Biochemist: The target is a bacterial STAS domain-containing protein: MVEVSVEENSVNIKGNIKSIDDYLAVKKSLQDLTDSGCRSIEVCFTDSVSITSSIIGFMLKLINVDKIDLRVSAGDKKLVSLLEELELSRIFQVREL

The starting antibody Fv is: VH: EVQLQQSGAELVKPGASVKLSCTASGFSYIGYFFHWVKQRPEQGLEWIGRILTGSGSTKYDPKFQGKATITADTSSNTAYLQLSSLTSEDTAVYYCARGFDLEYWGQGTTLTVSS VL: DIVLTQSQKFMSTSVGDRVSVTCKASQNVDDFLAWYQQKPGQSPKALIYSAFDRYSGVPDRFTGSGSGTDFTLTISNVQSEDLAEYFCQQYLRPPLTFGGGTKLEIK

Structure prediction before any mutation:
Amino acid sequence: MVEVSVEENSVNIKGNIKSIDDYLAVKKSLQDLTDSGCRSIEVCFTDSVSITSSIIGFMLKLINVDKIDLRVSAGDKKLVSLLEELELSRIFQVREL
Amino acid sequence: EVQLQQSGAELVKPGASVKLSCTASGFSYIGYFFHWVKQRPEQGLEWIGRILTGSGSTKYDPKFQGKATITADTSSNTAYLQLSSLTSEDTAVYYCARGFDLEYWGQGTTLTVSS
Amino acid sequence: DIVLTQSQKFMSTSVGDRVSVTCKASQNVDDFLAWYQQKPGQSPKALIYSAFDRYSGVPDRFTGSGSGTDFTLTISNVQSEDLAEYFCQQYLRPPLTFGGGTKLEIK
């Protein structure tokens, strides 16, 4: 089960996104920020070790279609390594926490 | 609104090399994955490899190592597939595709290798 | 390499029917699974990504489901223009691989 919280322009995610309900919770939080006019978003995966293609796809849409300045922070080296293996580190401007 | 236009059909002799192109319009080319895919009627779809534009990072299916070279020119929004030492096994339709998830596909380029 | 198996190579149906195309992966691919439609003489057209998400412009009669190793593309209310071959494809681990395809024939 994932825990999602929003602070200013940051979406903080605890746990792993594994289910469609987890995806929808994260998507809703990001969508609410963009709907409120936010143009810069930080997505912080505090302890996640994995990510789904559905979240990747949604974040890519925010970057490429909505022109949002989106940055990913990851607290676990496994997620950093996964994003690097997927060659998404530069696009998501990945930073290790 | 994204369009991928591939170069025209090629008829080449065994042992030659060929360079196929794929030009993007309607978007910035930098920061995207660009893939090449081979299709033969009996063999289905085979992923050749990809390049991440901007960084130039490439990955290939091992069975195309030494056969295929993927490059990109960001100034012309064009990706290239070079195939060397051509044989009849290289006769196929070659597609380019863009996206992490291969969302957009070009029209295909027919390559015929014939003596 | 991750092998994708589409167990039915051919399927025959009628306009208005509901059909399901299956895809089984040899290893877990999570939701990194896409579906493509290829009509005779044309290039592949992307239908579904992330196992269940439709690309823009894809009719809602196309639905994707599944995760991990077992995936399904369902076409409800089949139309005559759905005559095509359908491929699954995984994009989690290089080399990226495609299923062998399922040819859908419309009576």

Structural biologist: All structures and binding outcomes here are computed, not measured.

Biochemist: Numbering sequentially along the heavy (HC) and light (LC) chains, what does LC p.Ser50Arg do?

Structural biologist: It ranks far worse than the start. LC Ser50, in CDR-L2, sits against target Ser53 and Ser54, hydrogen-bonding to both backbones and the Ser53 side chain. The mutant has no reliable pose; arginine is probably too long for that close polar fit.

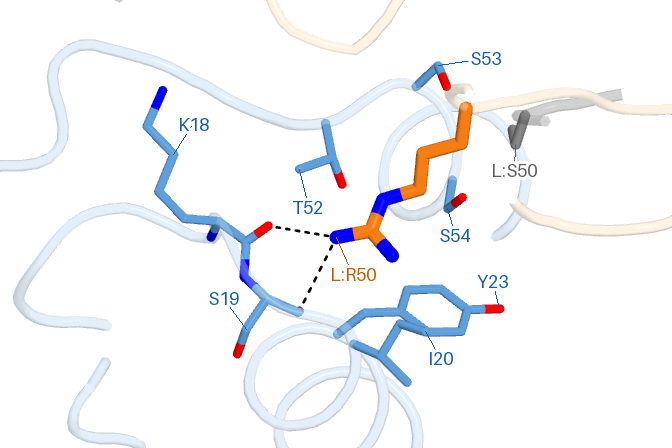
LC p.Ser50Arg near target Ser53 and Ser54, with the old side chain gray, the new one orange and target residues blue. In every panel, a dashed line is a polar contact in that particular model; some don't hold up in repeat predictions, and the text doesn't count them.

Biochemist: What about HC p.Leu52Arg with LC p.Asp31Tyr?

Structural biologist: Predicted binding is much weaker. Originally, HC Leu52 grazes target Glu87 and Ile91, while LC Asp31, in CDR-L1, touches target Thr52 and hydrogen-bonds to Ser53 and Ser54. Losing those bonds could matter, but the mutant cannot be placed confidently, and neither mutation can be singled out.

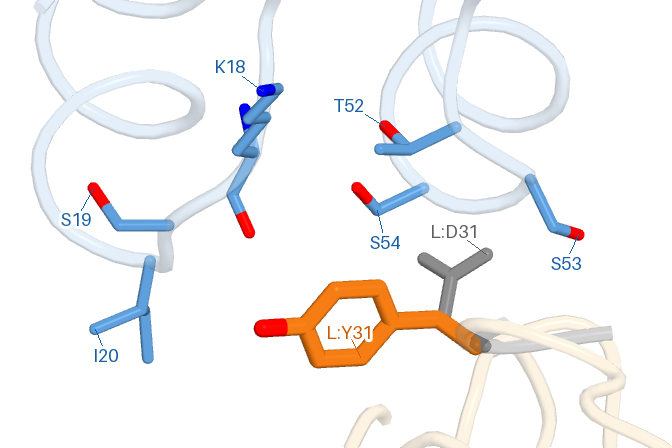
LC p.Asp31Tyr overlaid on the earlier pose, near target Thr52, Ser53 and Ser54.

Biochemist: And LC p.Asp31Glu?

Structural biologist: It is inferior to the start by the score, with an uncertain pose. Glutamate keeps the charge but adds a methylene, suggesting that bonding to the target serines depends on aspartate's shorter reach.

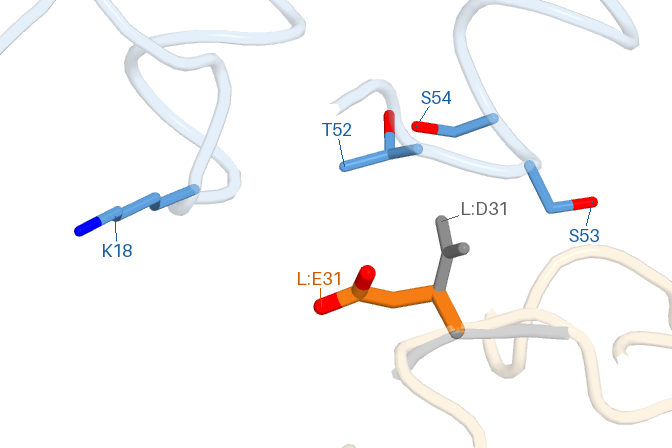
LC p.Asp31Glu overlaid on the earlier pose, beside target Ser53 and Ser54.

Biochemist: How does HC p.Ser28Asp fare?

Structural biologist: It ranks better and becomes the running best. Neither residue at this CDR-H1 position contacts the target consistently. Elsewhere, HC Phe100 gains a contact with target Leu60, but no direct interaction of the aspartate explains the improvement.

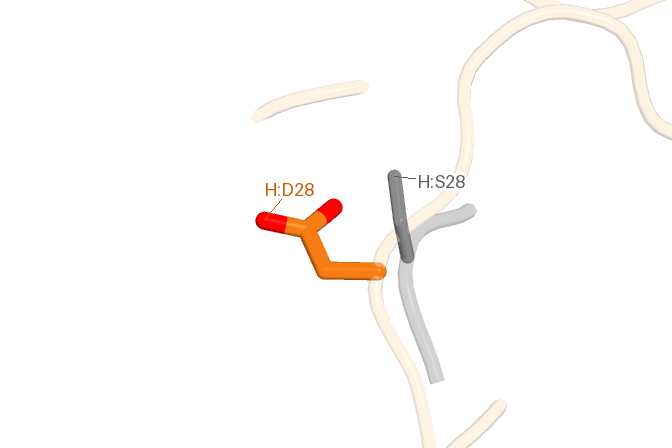
HC p.Ser28Asp, with no target residue close enough to draw.

Biochemist: Suppose we add HC p.Gly31Asn, HC p.Gly54Ser and LC p.Asp53Leu?

Structural biologist: Predicted binding is much stronger, and all three carry forward. Where glycine only brushes target Ile91, HC Asn31 rests against it and makes a backbone hydrogen bond with target Asn64. HC Ser54 lacks even glycine's faint contact with target Arg90. LC Leu53 lies against target Tyr23 and Ser54, whereas aspartate hardly reaches Ser54. Leucine plausibly suits an aromatic neighbour better, though the credit belongs to the set.

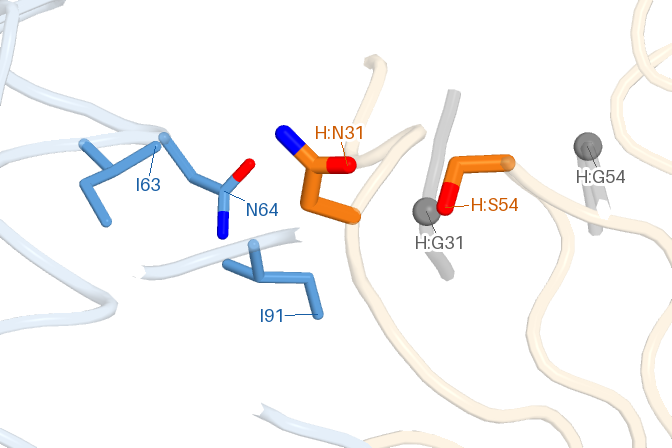
HC p.Gly31Asn and HC p.Gly54Ser, with target Ile63, Asn64 and Ile91.

Biochemist: What happens with LC p.Phe32Tyr and LC p.Phe52Ile?

Structural biologist: The mutant ranks about level, so the running best stays. LC Tyr32 keeps phenylalanine's contacts with target Thr52, Ser53, Ile56 and Leu86, adding a hydrogen bond to the Ile51 backbone. LC Ile52 only skims target Ile20, which phenylalanine packs against, and HC Tyr29 loses target Val65. Gains and losses may cancel.

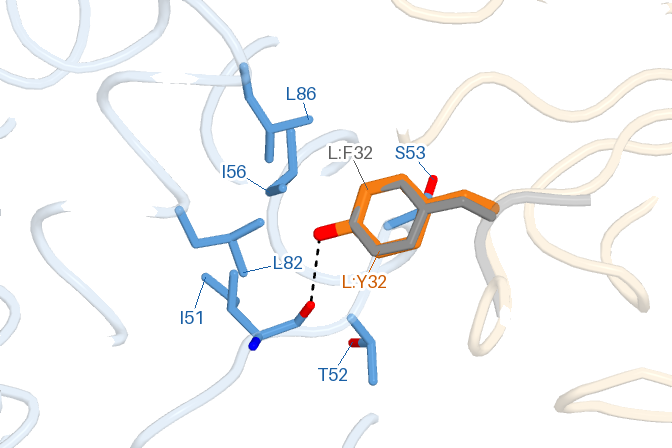
LC p.Phe32Tyr among target Ile51, Thr52, Ser53, Ile56 and Leu86.

Biochemist: And HC p.Asn31Ser, LC p.Phe32His and LC p.Phe52Tyr together?

Structural biologist: That combination is far inferior by the score. It alters residues contacting target Asn64, Ile91, Ile56, Leu86 and Ile20, and yields no dependable pose. Histidine may be too polar beside target Ile56 and Leu86, but its effect is not isolated.

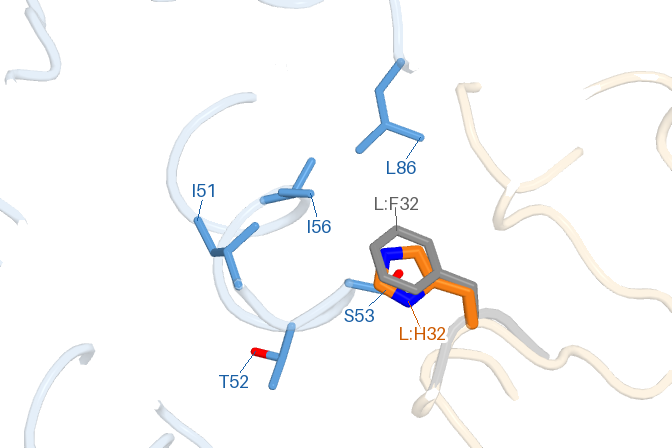
LC p.Phe32His overlaid on the earlier pose, near target Ile56 and Leu86.

Biochemist: How about HC p.Phe33Asn with LC p.Phe52Arg?

Structural biologist: It ranks far below the running best. There, HC Phe33 leans on target Glu87 and LC Phe52 on target Ile20. Replacing both rings with polar groups probably sacrifices packing, although the new arrangement is too uncertain to read.

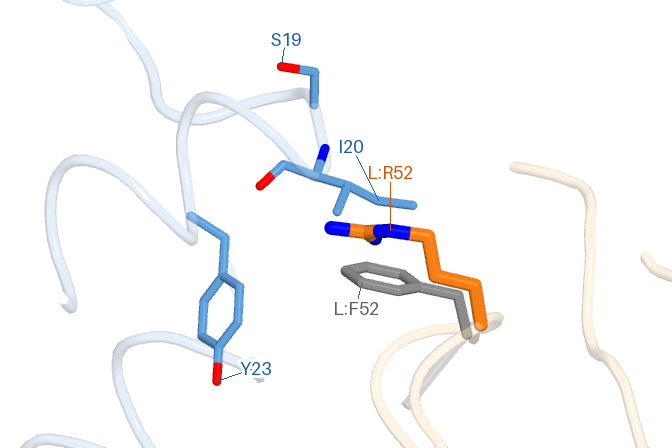
LC p.Phe52Arg overlaid on the earlier pose, near target Ile20 and Tyr23.

Biochemist: What does LC p.Asp31Tyr do alone?

Structural biologist: Predicted binding becomes much weaker. Tyrosine still touches target Thr52 and now reaches Lys18, bonding to its backbone, but loses aspartate's packing and backbone hydrogen bond at target Ser53. Together with the glutamate result, this suggests that the site needs a short, precisely placed acceptor, and that a bond elsewhere is no substitute.

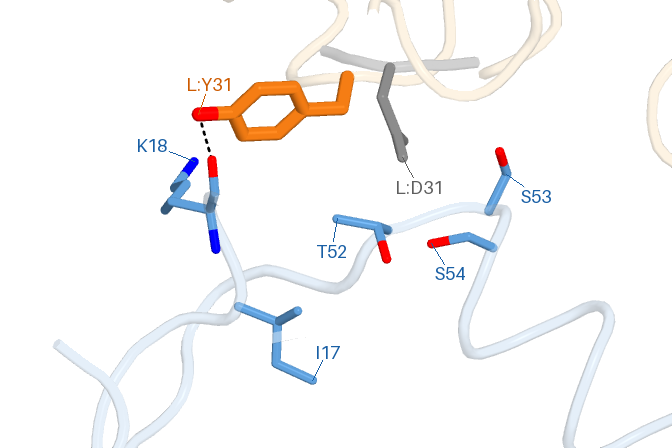
LC p.Asp31Tyr with target Lys18, Thr52 and Ser53.

Biochemist: And LC p.Phe52Gly?

Structural biologist: This mutant ranks worse. Without the ring, the contact with target Ile20 disappears, and neighbouring LC Leu53 loses target Tyr23. Phenylalanine may both cover hydrophobic surface and steady CDR-L2, which glycine would leave more flexible.

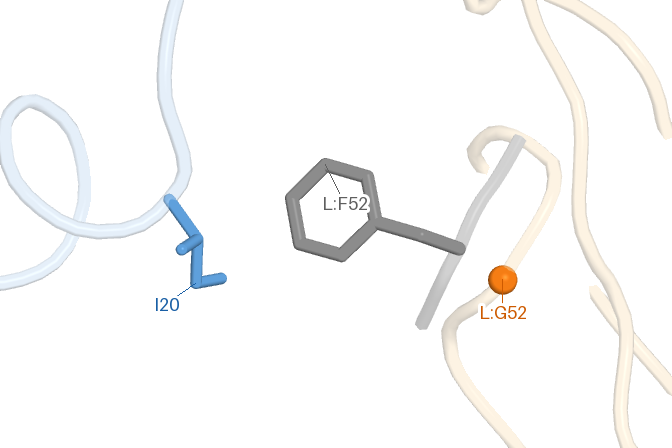
LC p.Phe52Gly beside target Ile20.

Biochemist: What comes of LC p.Tyr91Leu with LC p.Leu92Thr, in CDR-L3?

Structural biologist: By the score, it is far inferior. LC Tyr91 packs against and hydrogen-bonds to target Ser53; leucine, lacking a hydroxyl, merely grazes target Leu86. LC position 92 makes marginal contact either way. HC Phe100 and Asp101 pick up target Ser53, and HC Asp28 pairs with target Lys67, but HC Tyr29 loses target Asn64 and Val65, and HC Phe33 loses target Glu87. The new contacts apparently cannot compensate.

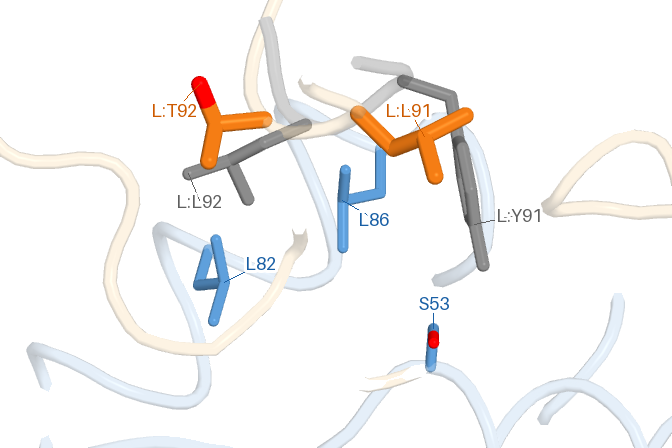
LC p.Tyr91Leu and LC p.Leu92Thr, with target Ser53, Leu82 and Leu86.

Biochemist: What about HC p.Asp28Ser, HC p.Tyr32Gln and LC p.Ser50Ile?

Structural biologist: Predicted binding is far weaker, and no trustworthy pose emerges. The mutant undoes the earlier gain at HC position 28, removes the ring against target Asn64, and takes away the hydroxyl beside target Ser53 and Ser54. Any of these could contribute.

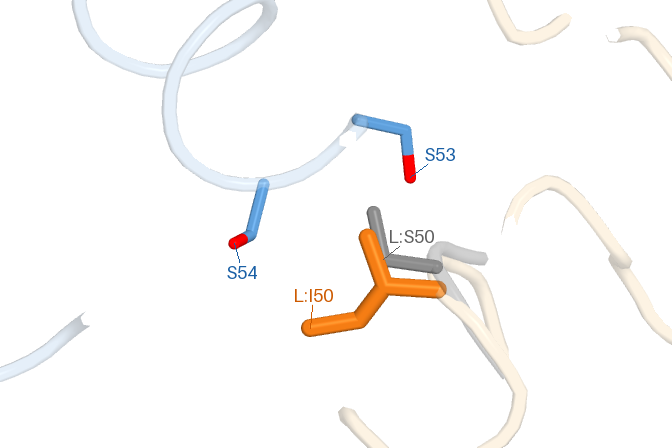
LC p.Ser50Ile beside target Ser53 and Ser54.

Biochemist: And HC p.Phe33Leu, HC p.Ser55Phe and HC p.Ser57Val?

Structural biologist: Together they rank much worse. In the running best, HC Phe33 touches target Glu87, HC Ser57 hydrogen-bonds to it, and HC Ser55 just reaches target Arg90. Valine's side chain cannot donate that bond, but with several mutations and an unreliable pose, the cause stays open.

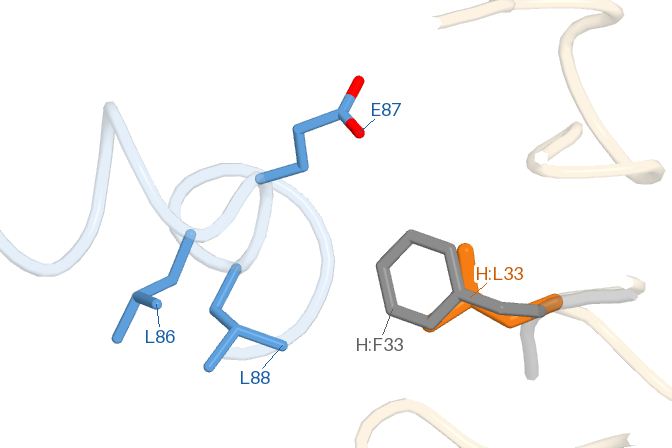
HC p.Phe33Leu overlaid on the earlier pose, near target Leu86, Glu87 and Leu88.

Biochemist: How does HC p.Phe100Tyr, in CDR-H3, compare?

Structural biologist: It is inferior by the score. Phenylalanine nestles among target Ile56, Leu60, Leu86 and Leu88; tyrosine keeps all but Leu86. HC Tyr29 also loses target Val65, although HC Asp28 gains a salt bridge to target Lys67. The hydroxyl probably suits this hydrophobic patch poorly.

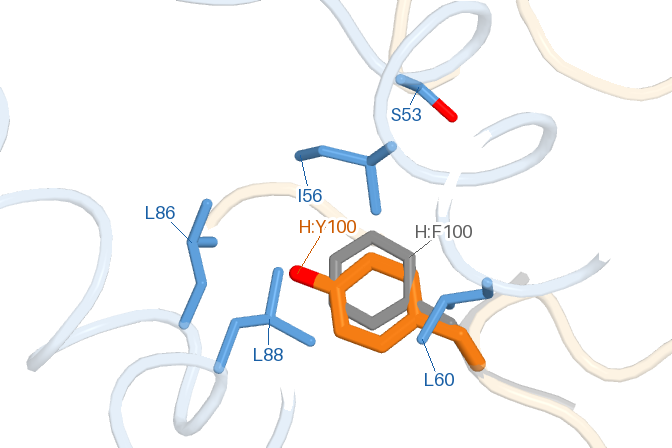
HC p.Phe100Tyr among target Ile56, Leu60, Leu86 and Leu88.

Biochemist: And HC p.Leu52Tyr, in CDR-H2?

Structural biologist: It gives much weaker predicted binding. Both side chains contact target Ile91, but the pose shifts: HC Ser57 loses its bond to target Glu87, and LC Asp31 loses target Thr52 and its bond to the Ser53 backbone. The bulkier ring may lever the antibody out of position.

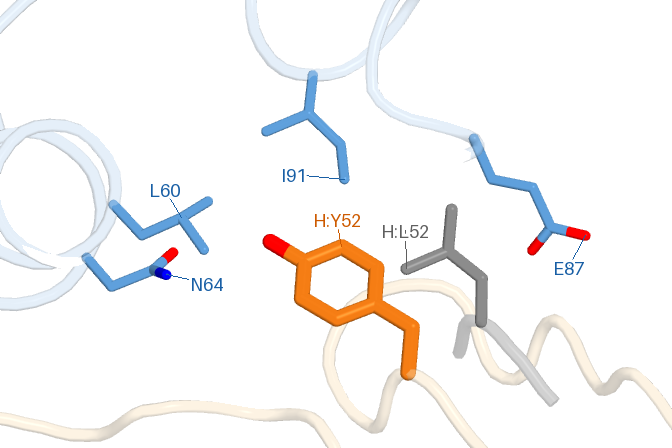
HC p.Leu52Tyr with target Leu60, Asn64, Glu87 and Ile91.

Biochemist: What about HC p.Tyr29Phe with HC p.Asp101Ser?

Structural biologist: The pair is superior by the score and joins the running best. HC Phe29 gives up tyrosine's contacts with target Asn64 and Val65, and HC position 101 has no consistent contact before or after. HC Asp28 gains a salt bridge to target Lys67, but that also appears in inferior mutants, so the contacts do not fully explain the gain.

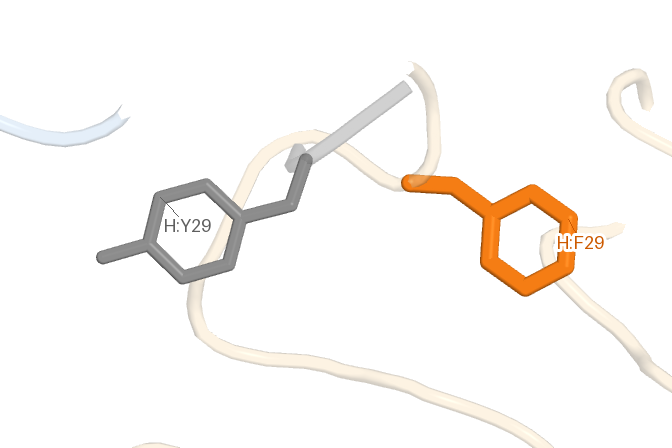
HC p.Tyr29Phe with the old binder overlaid on the new pose and no target residue close enough to draw.

Biochemist: Which design is best overall?

Structural biologist: That one, which ranks far better than the start and has a confidently predicted interface. It carries HC p.Ser28Asp, p.Tyr29Phe, p.Gly31Asn, p.Gly54Ser and p.Asp101Ser, plus LC p.Asp53Leu: VH: EVQLQQSGAELVKPGASVKLSCTASGFDFINYFFHWVKQRPEQGLEWIGRILTSSGSTKYDPKFQGKATITADTSSNTAYLQLSSLTSEDTAVYYCARGFSLEYWGQGTTLTVSS VL: DIVLTQSQKFMSTSVGDRVSVTCKASQNVDDFLAWYQQKPGQSPKALIYSAFLRYSGVPDRFTGSGSGTDFTLTISNVQSEDLAEYFCQQYLRPPLTFGGGTKLEIK

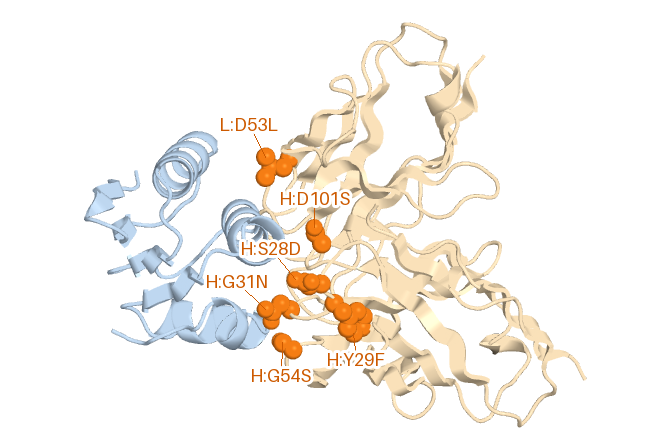
The final complex, with the target pale blue, the binder pale orange and side chains differing from the start as orange spheres.

Biochemist: What does this target want from a binder?

Structural biologist: The predictions favor closely fitted hydrogen bonds around target Ser53 and Ser54, from short LC Asp31 and Ser50 and from LC Tyr91. They favor HC Phe100 on the hydrophobic patch of target Ile56, Leu60, Leu86 and Leu88, with LC Phe32, or possibly tyrosine, alongside. Nonpolar LC Phe52 and Leu53 cover the region of target Ile20 and Tyr23.

In the best model, target Glu87 takes a salt bridge from HC Arg50, a hydrogen bond from HC Ser57 and packing from HC Phe33 and Lys59. HC Asn31 and Tyr32 meet target Asn64, and HC Leu52 meets target Ile91. Complementary charges pair HC Asp28 with target Lys67 and LC Arg93 with target Glu85.

The predictions disfavor larger side chains at LC positions 31 and 50, tyrosine at HC positions 52 and 100, and stripping the side chain from LC position 52.